# Fitting a nanobody to a mycobacterial YbaB/EbfC protein

How does a protein hold on to a surface that is greasy in some places and positively charged in others? Our site offers a strand with backbone groups available for hydrogen bonding, a helix with nonpolar side chains, and a scattering of arginines. A binder has to cover the nonpolar parts while compensating any polar group it takes away from water.

The target is a YbaB/EbfC DNA-binding family protein from Mycobacteriaceae: MTGLADRVVARIARQRDLLHSLNEHCDAIRVRATTRNRAVSVEVDAMGGLTDLTLGSAATQLSPNDLSELIVNIGQTAAKAALSRRDQLVAQFRAEFDQLRADPSDEPHGNPT

We start from this nanobody: QVQLVESGGGLVQAGGSLRLSCAASGRTVSRYDMGWFRQAQGKEREFVATITRRDGSTYYTNSVKGRFTISRDDATNTVYLQMNSLKPEDTAIYYCAAGRWIVTEDFLIEINTYYWGQGTQVTVSS

Nothing here has been assayed; the structures and all effects on binding are a model's predictions. Numbering runs sequentially along each chain, without an antibody scheme.

In the starting model, the binder's CDR3 loop lies along the target strand. Its Asp106, Leu108 and Glu110 pair backbone to backbone with target Arg36, Thr34 and Arg32, while its Phe107, Ile109 and Ile111 rest against strand and helix. Each design makes one or more swaps in the running best.

## CDR3 along the strand

Our first design, Ile102→Pro/Val103→Ile/Phe107→Tyr/Leu108→Ser, ranks worse than the start. Before the swaps, binder Ile102 only grazes target Ala81, Val103 has no lasting partner, and Leu108 pairs with the strand. Phe107 nestles among target Thr34, Thr35, Leu70, Ile74 and Thr77. Afterwards, the model cannot place the binder reliably. Burying a tyrosine hydroxyl there may be costly, but we cannot separate the four swaps.

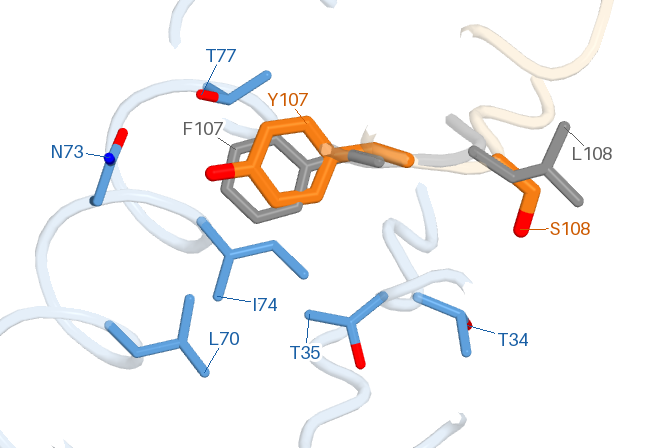
Phe107→Tyr/Leu108→Ser near target Thr34, Leu70, Ile74 and Thr77, with old side chains gray, new ones orange and target residues blue. These views use one predicted model apiece and draw its polar contacts as dashes; some don't hold up in repeat predictions, and the text doesn't count them.

## CDR2 and the target's Arg36 loop

Arg54→Ile, in CDR2, ranks worse. The arginine has no stable contact with the target, yet replacing it with a nonpolar side chain leaves the complex uncertain. The contacts do not explain this result.

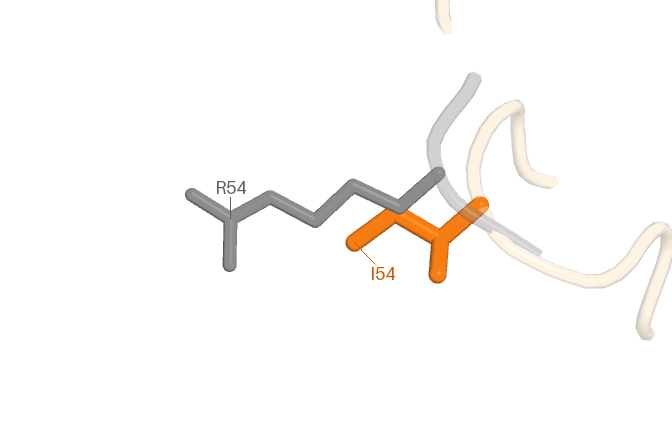
Arg54→Ile, with no target residue near enough to draw.

Tyr59→Asp, also in CDR2, ranks better and becomes the running best. Where the tyrosine leans against target Arg36, the aspartate forms a salt bridge with it, and binder Tyr60 gains a backbone hydrogen bond to the same arginine. In exchange, binder Glu105 loses its backbone bond to Arg36, and Ile109 loses touch with target Ala33. Pairing opposite charges plausibly helps in this background.

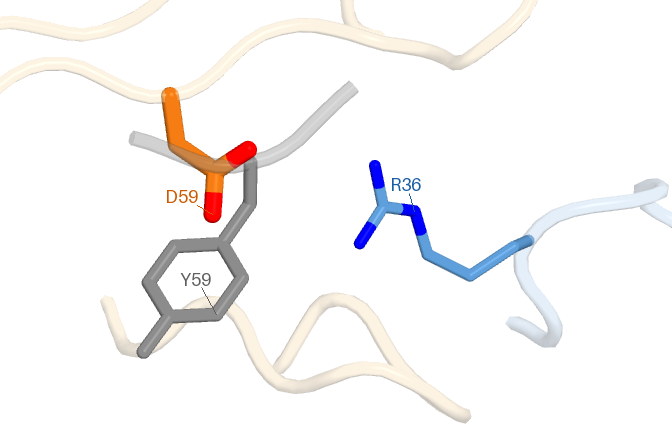
Tyr59→Asp beside target Arg36.

## The paired stretch of CDR3

Next comes Ile111→Leu, which is predicted to be damaging. In the running best, the isoleucine lies against Arg85 on the target helix; with leucine, no dependable arrangement emerges. These side chains are isomers, so the position may be sensitive to branching. Isoleucine branches next to the backbone, which generally suits an extended strand.

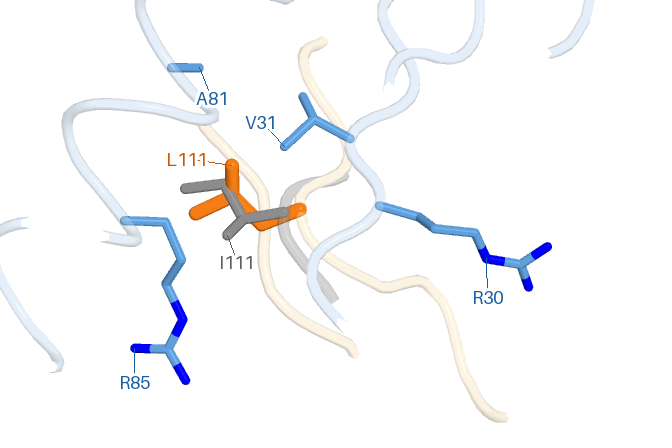
Ile111→Leu among target Arg30, Val31, Ala81 and Arg85.

Asp106→Glu/Glu110→Gln is predicted to be advantageous, and we carry both swaps forward. The backbone bonds stay as they are, from binder 106 to target Arg36 and from binder 110 to target Arg32. One swap lengthens an acidic side chain and the other removes a negative charge, but the unchanged contacts tell us neither which matters nor why.

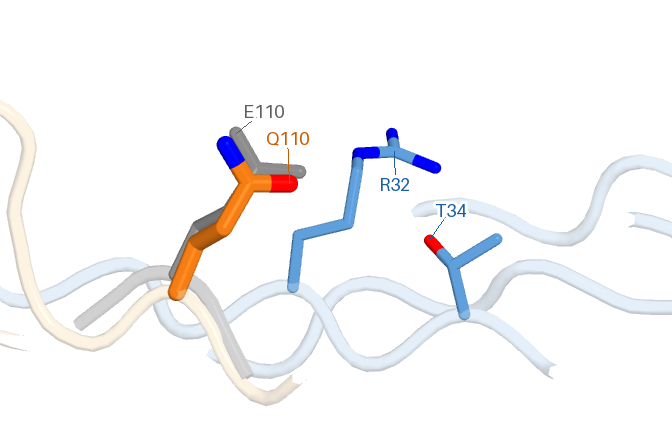
Glu110→Gln beside target Arg32 and Thr34.

## CDR1

With Val29→Leu/Arg31→Thr, the design ranks about the same, so we keep the running best. Neither binder position engages the target consistently, before or after, which is probably why a larger side chain and a lost charge make little difference.

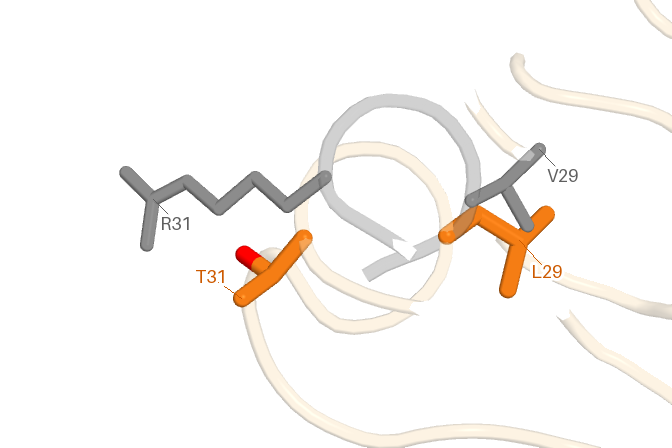
Val29→Leu/Arg31→Thr, with no target residue within drawing range.

## The strand and its surroundings

Leu108→Arg/Gln110→Leu ranks far worse. The original residues pair with target Thr34 and Arg32, whereas the variant has no trustworthy placement. Although those bonds belong to the backbone, side chains still seem to matter. A new arginine could be repelled by the target's own, or position 110 could need a polar group.

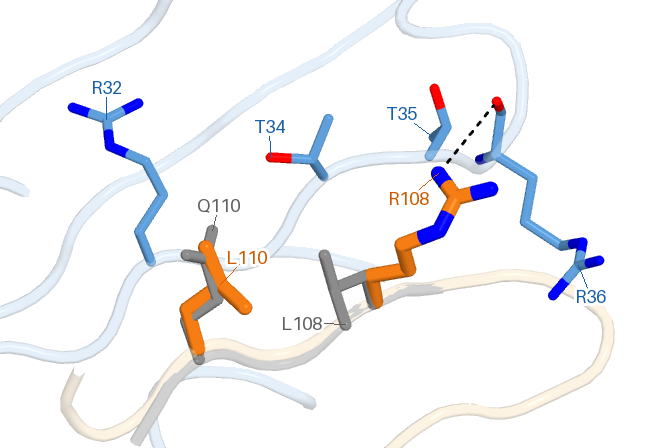
Leu108→Arg/Gln110→Leu along target Arg32, Thr34, Thr35 and Arg36.

Now take Asp55→Gly/Asp59→Asn/Trp101→Phe/Tyr114→Asp, spread across CDR2 and CDR3. It ranks far better, and all four swaps enter the running best. Curiously, none of the new residues holds a steady contact. Positions 55 and 101 have none to begin with, position 59 gives up its salt bridge to target Arg36, and position 114 stops brushing target Arg85.

The gain appears at unchanged binder Asn112. It now hydrogen-bonds to the backbone of target Ala28, rests against Ile29 and pairs backbone to backbone with Arg30. The swaps may let CDR3 extend its pairing, though no single one can take the credit. We also learn that the salt bridge at 59 is dispensable in this combination.

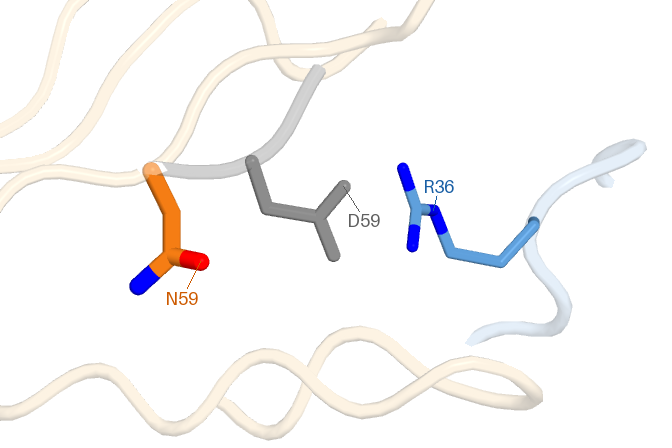
Asp59→Asn beside target Arg36.

## CDR1 and CDR2

Arg31→Thr/Arg54→Ile is predicted to be tolerated, ranking level with the running best, which stays in place. Neither the old nor the new binder residues have a settled target partner. Recall that Arg54→Ile alone ranks worse in the starting nanobody, so its effect apparently depends on the rest of the sequence.

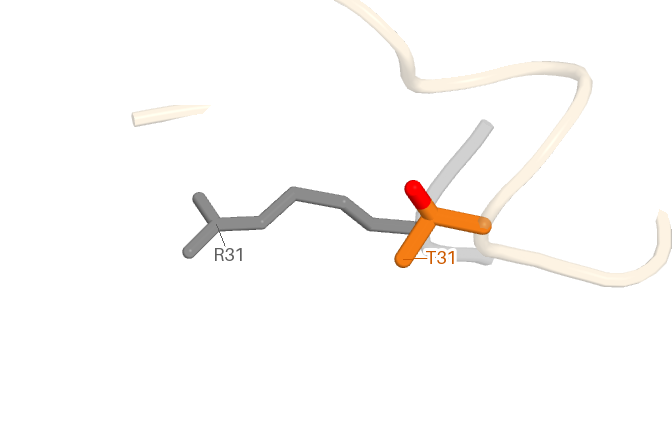
Arg31→Thr, with no target residue close enough to show.

## CDR3 between strand and helix

For Arg100→Tyr/Thr104→Tyr/Glu105→Arg/Gln110→Tyr, the ranking is far worse. In the running best, binder Arg100 lies against target Arg85 despite their like charges. Thr104 makes a backbone hydrogen bond to target Arg36, Glu105 skims that arginine, and Gln110 pairs with target Arg32. After the swaps, the model finds no convincing complex. Added aromatic bulk or the charge reversal near Arg36 could be responsible.

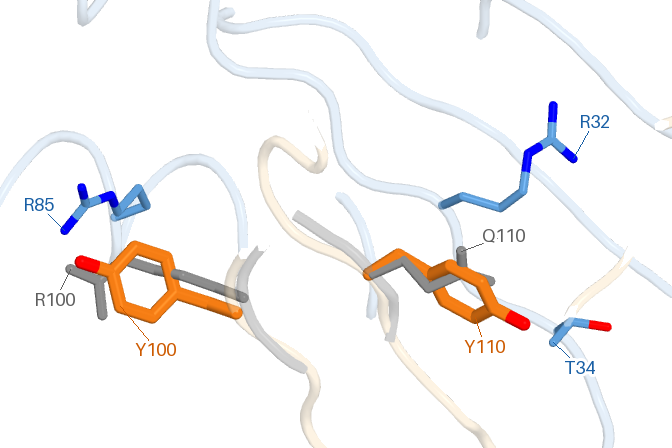
Arg100→Tyr/Gln110→Tyr with target Arg32, Thr34 and Arg85.

The single swap Ile111→Trp is predicted to be severely damaging. Isoleucine fits against target Val31 and Arg85, and with tryptophan the binder's position becomes unclear. The large ring may simply not fit. Since leucine also ranks worse here, shape appears to count beyond greasiness alone.

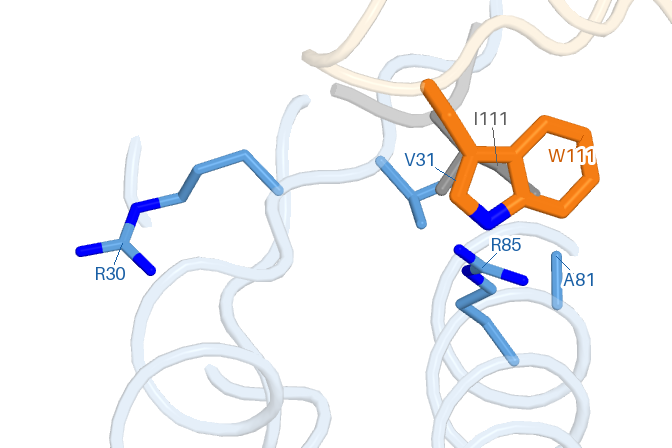
Ile111→Trp among target Arg30, Val31, Ala81 and Arg85.

Ile109→Tyr ranks far worse, and here we have a modelled complex to inspect. Tyrosine keeps the isoleucine's contact with target Thr77 and adds one with Ala33. However, binder Phe107 loses Thr77, and Asn112 loses its hydrogen bond to the backbone of target Ala28. The larger ring seems to find room at its neighbours' expense, so a local gain can mislead us about the whole interface.

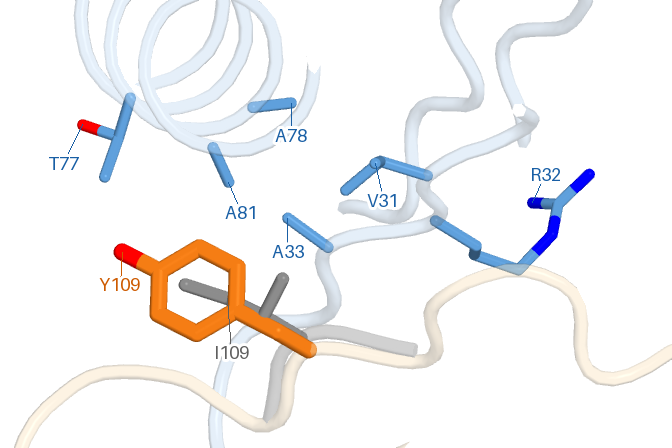
Ile109→Tyr near target Val31, Ala33, Thr77 and Ala81.

Consider Glu106→Asp/Gln110→Glu/Ile111→Tyr/Asn112→Ser, which is predicted to be strongly damaging. The first two swaps undo an earlier improvement at positions paired with target Arg36 and Arg32. The third puts a ring where isoleucine meets target Val31 and Arg85, and the fourth shortens the residue that reaches target Ala28, Ile29 and Arg30. Any of them could contribute, and the resulting structure is too uncertain to decide.

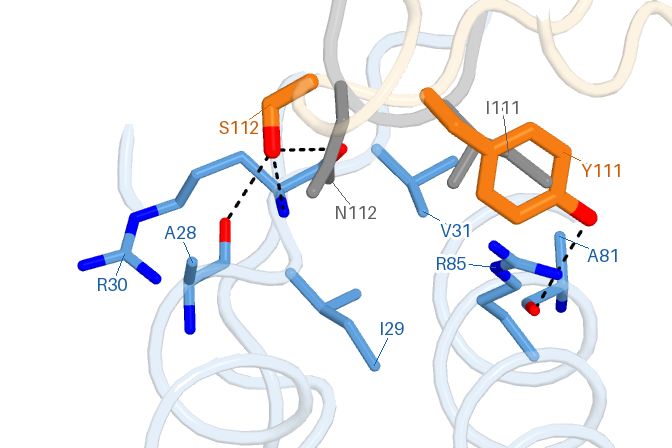
Ile111→Tyr/Asn112→Ser near target Ala28, Ile29, Arg30, Val31 and Arg85.

Arg100→Phe/Thr104→Ile/Glu105→Lys/Ile111→Phe also ranks far worse. Beforehand, binder Arg100 and Ile111 both touch target Arg85, while Thr104 and Glu105 sit by target Arg36. Afterwards, no contacts can be assigned with confidence. Two suspects recur, a positive charge at 105 and a ring at 111, but this design isolates neither.

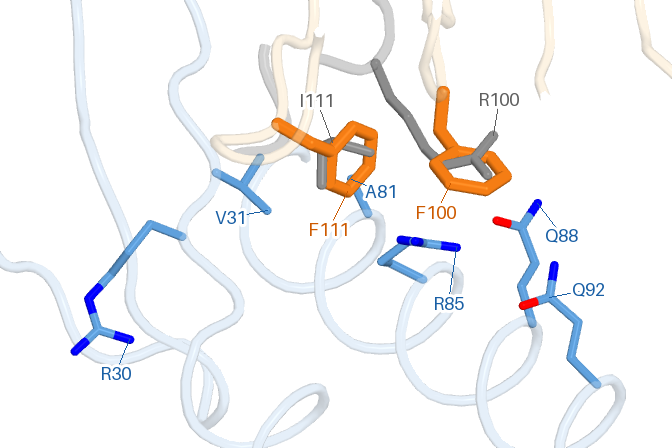
Arg100→Phe/Ile111→Phe near target Val31, Ala81, Arg85, Gln88 and Gln92.

The combination Arg100→Gly/Glu106→Asp/Leu108→Val/Gln110→Pro is predicted to be highly damaging. It removes the side chain lying against target Arg85 from position 100 and alters the residues paired with target Arg36, Thr34 and Arg32. The model no longer settles on a binding geometry. Proline is a plausible culprit, since it lacks the backbone amide hydrogen used in strand pairing, though the other swaps may share the blame.

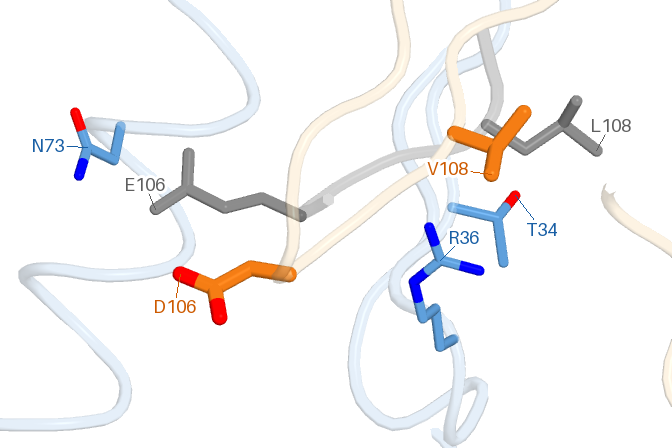
Glu106→Asp/Leu108→Val with target Thr34, Arg36 and Asn73.

Arg100→His/Phe107→Val ranks worse. Histidine ends the like-charge encounter with target Arg85, but gives up the packing too. Valine touches target Ala33 and Thr34, without the phenylalanine's reach to Thr35 or to Leu70, Ile74 and Thr77 on the helix. Binder Asn112 also lets go of target Ala28 and Ile29. Lost helix packing is a likely cause, although the two swaps come together.

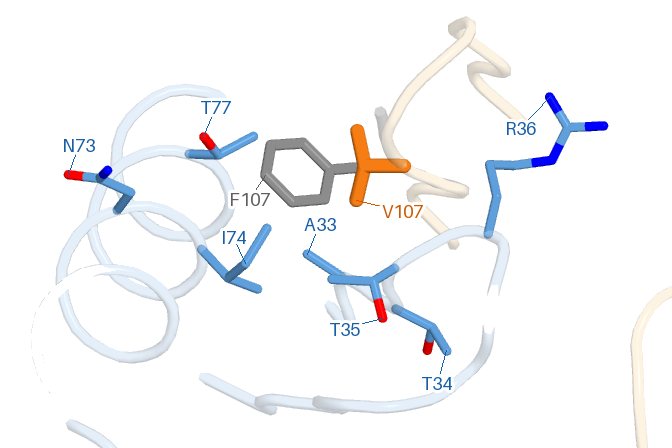
Phe107→Val near target Ala33, Thr34, Thr35, Ile74 and Thr77.

With Thr104→Lys/Ile109→Ser, the design ranks far worse. The threonine has a backbone bond to target Arg36 and the isoleucine covers target Thr77; the variant cannot be positioned with any assurance. Lysine might be repelled by the arginine, and a small polar serine might leave the surface around Thr77 poorly covered.

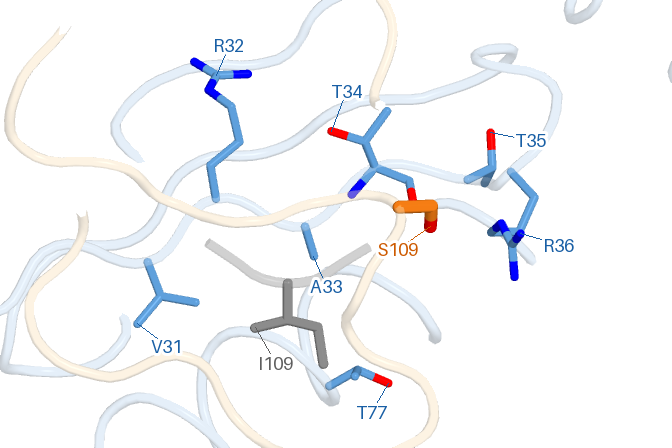
Ile109→Ser, laid onto the earlier design's pose, near target Val31, Ala33, Thr35 and Thr77.

## The whole interface

The best design overall carries Asp55→Gly/Tyr59→Asn/Trp101→Phe/Asp106→Glu/Glu110→Gln/Tyr114→Asp. It ranks far better than the start, and its interface is predicted with confidence.

Here is its sequence: QVQLVESGGGLVQAGGSLRLSCAASGRTVSRYDMGWFRQAQGKEREFVATITRRGGSTNYTNSVKGRFTISRDDATNTVYLQMNSLKPEDTAIYYCAAGRFIVTEEFLIQINTDYWGQGTQVTVSS

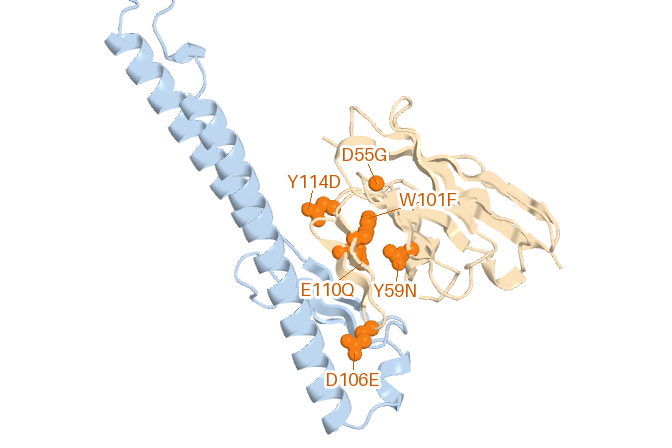
The whole final complex, with the target pale blue, the binder pale orange and side chains that differ from the start as orange spheres.

So what does this target want? The predictions favor an extended CDR3 whose Glu106, Leu108, Gln110 and Asn112 pair with the backbone of target Arg36, Thr34, Arg32 and Arg30. Between them belong nonpolar side chains of the proper size: phenylalanine at 107 to reach the helix, and isoleucine at 109 and 111. Only the isoleucines are backed by single swaps.

At the edges, the favored design keeps a salt bridge from framework Glu46 to target Arg38, a backbone bond from Thr104 to target Arg36, and Arg100 against target Arg85. It needs no salt bridge from position 59.

The predictions argue most directly against tyrosine at binder position 109 and leucine or tryptophan at 111. More tentatively, from combined swaps, they discourage shrinking 107 or 109, adding a hydroxyl at 107, placing proline in the paired stretch, and bringing positive charge to 104, 105 or 108 beside this arginine-rich surface.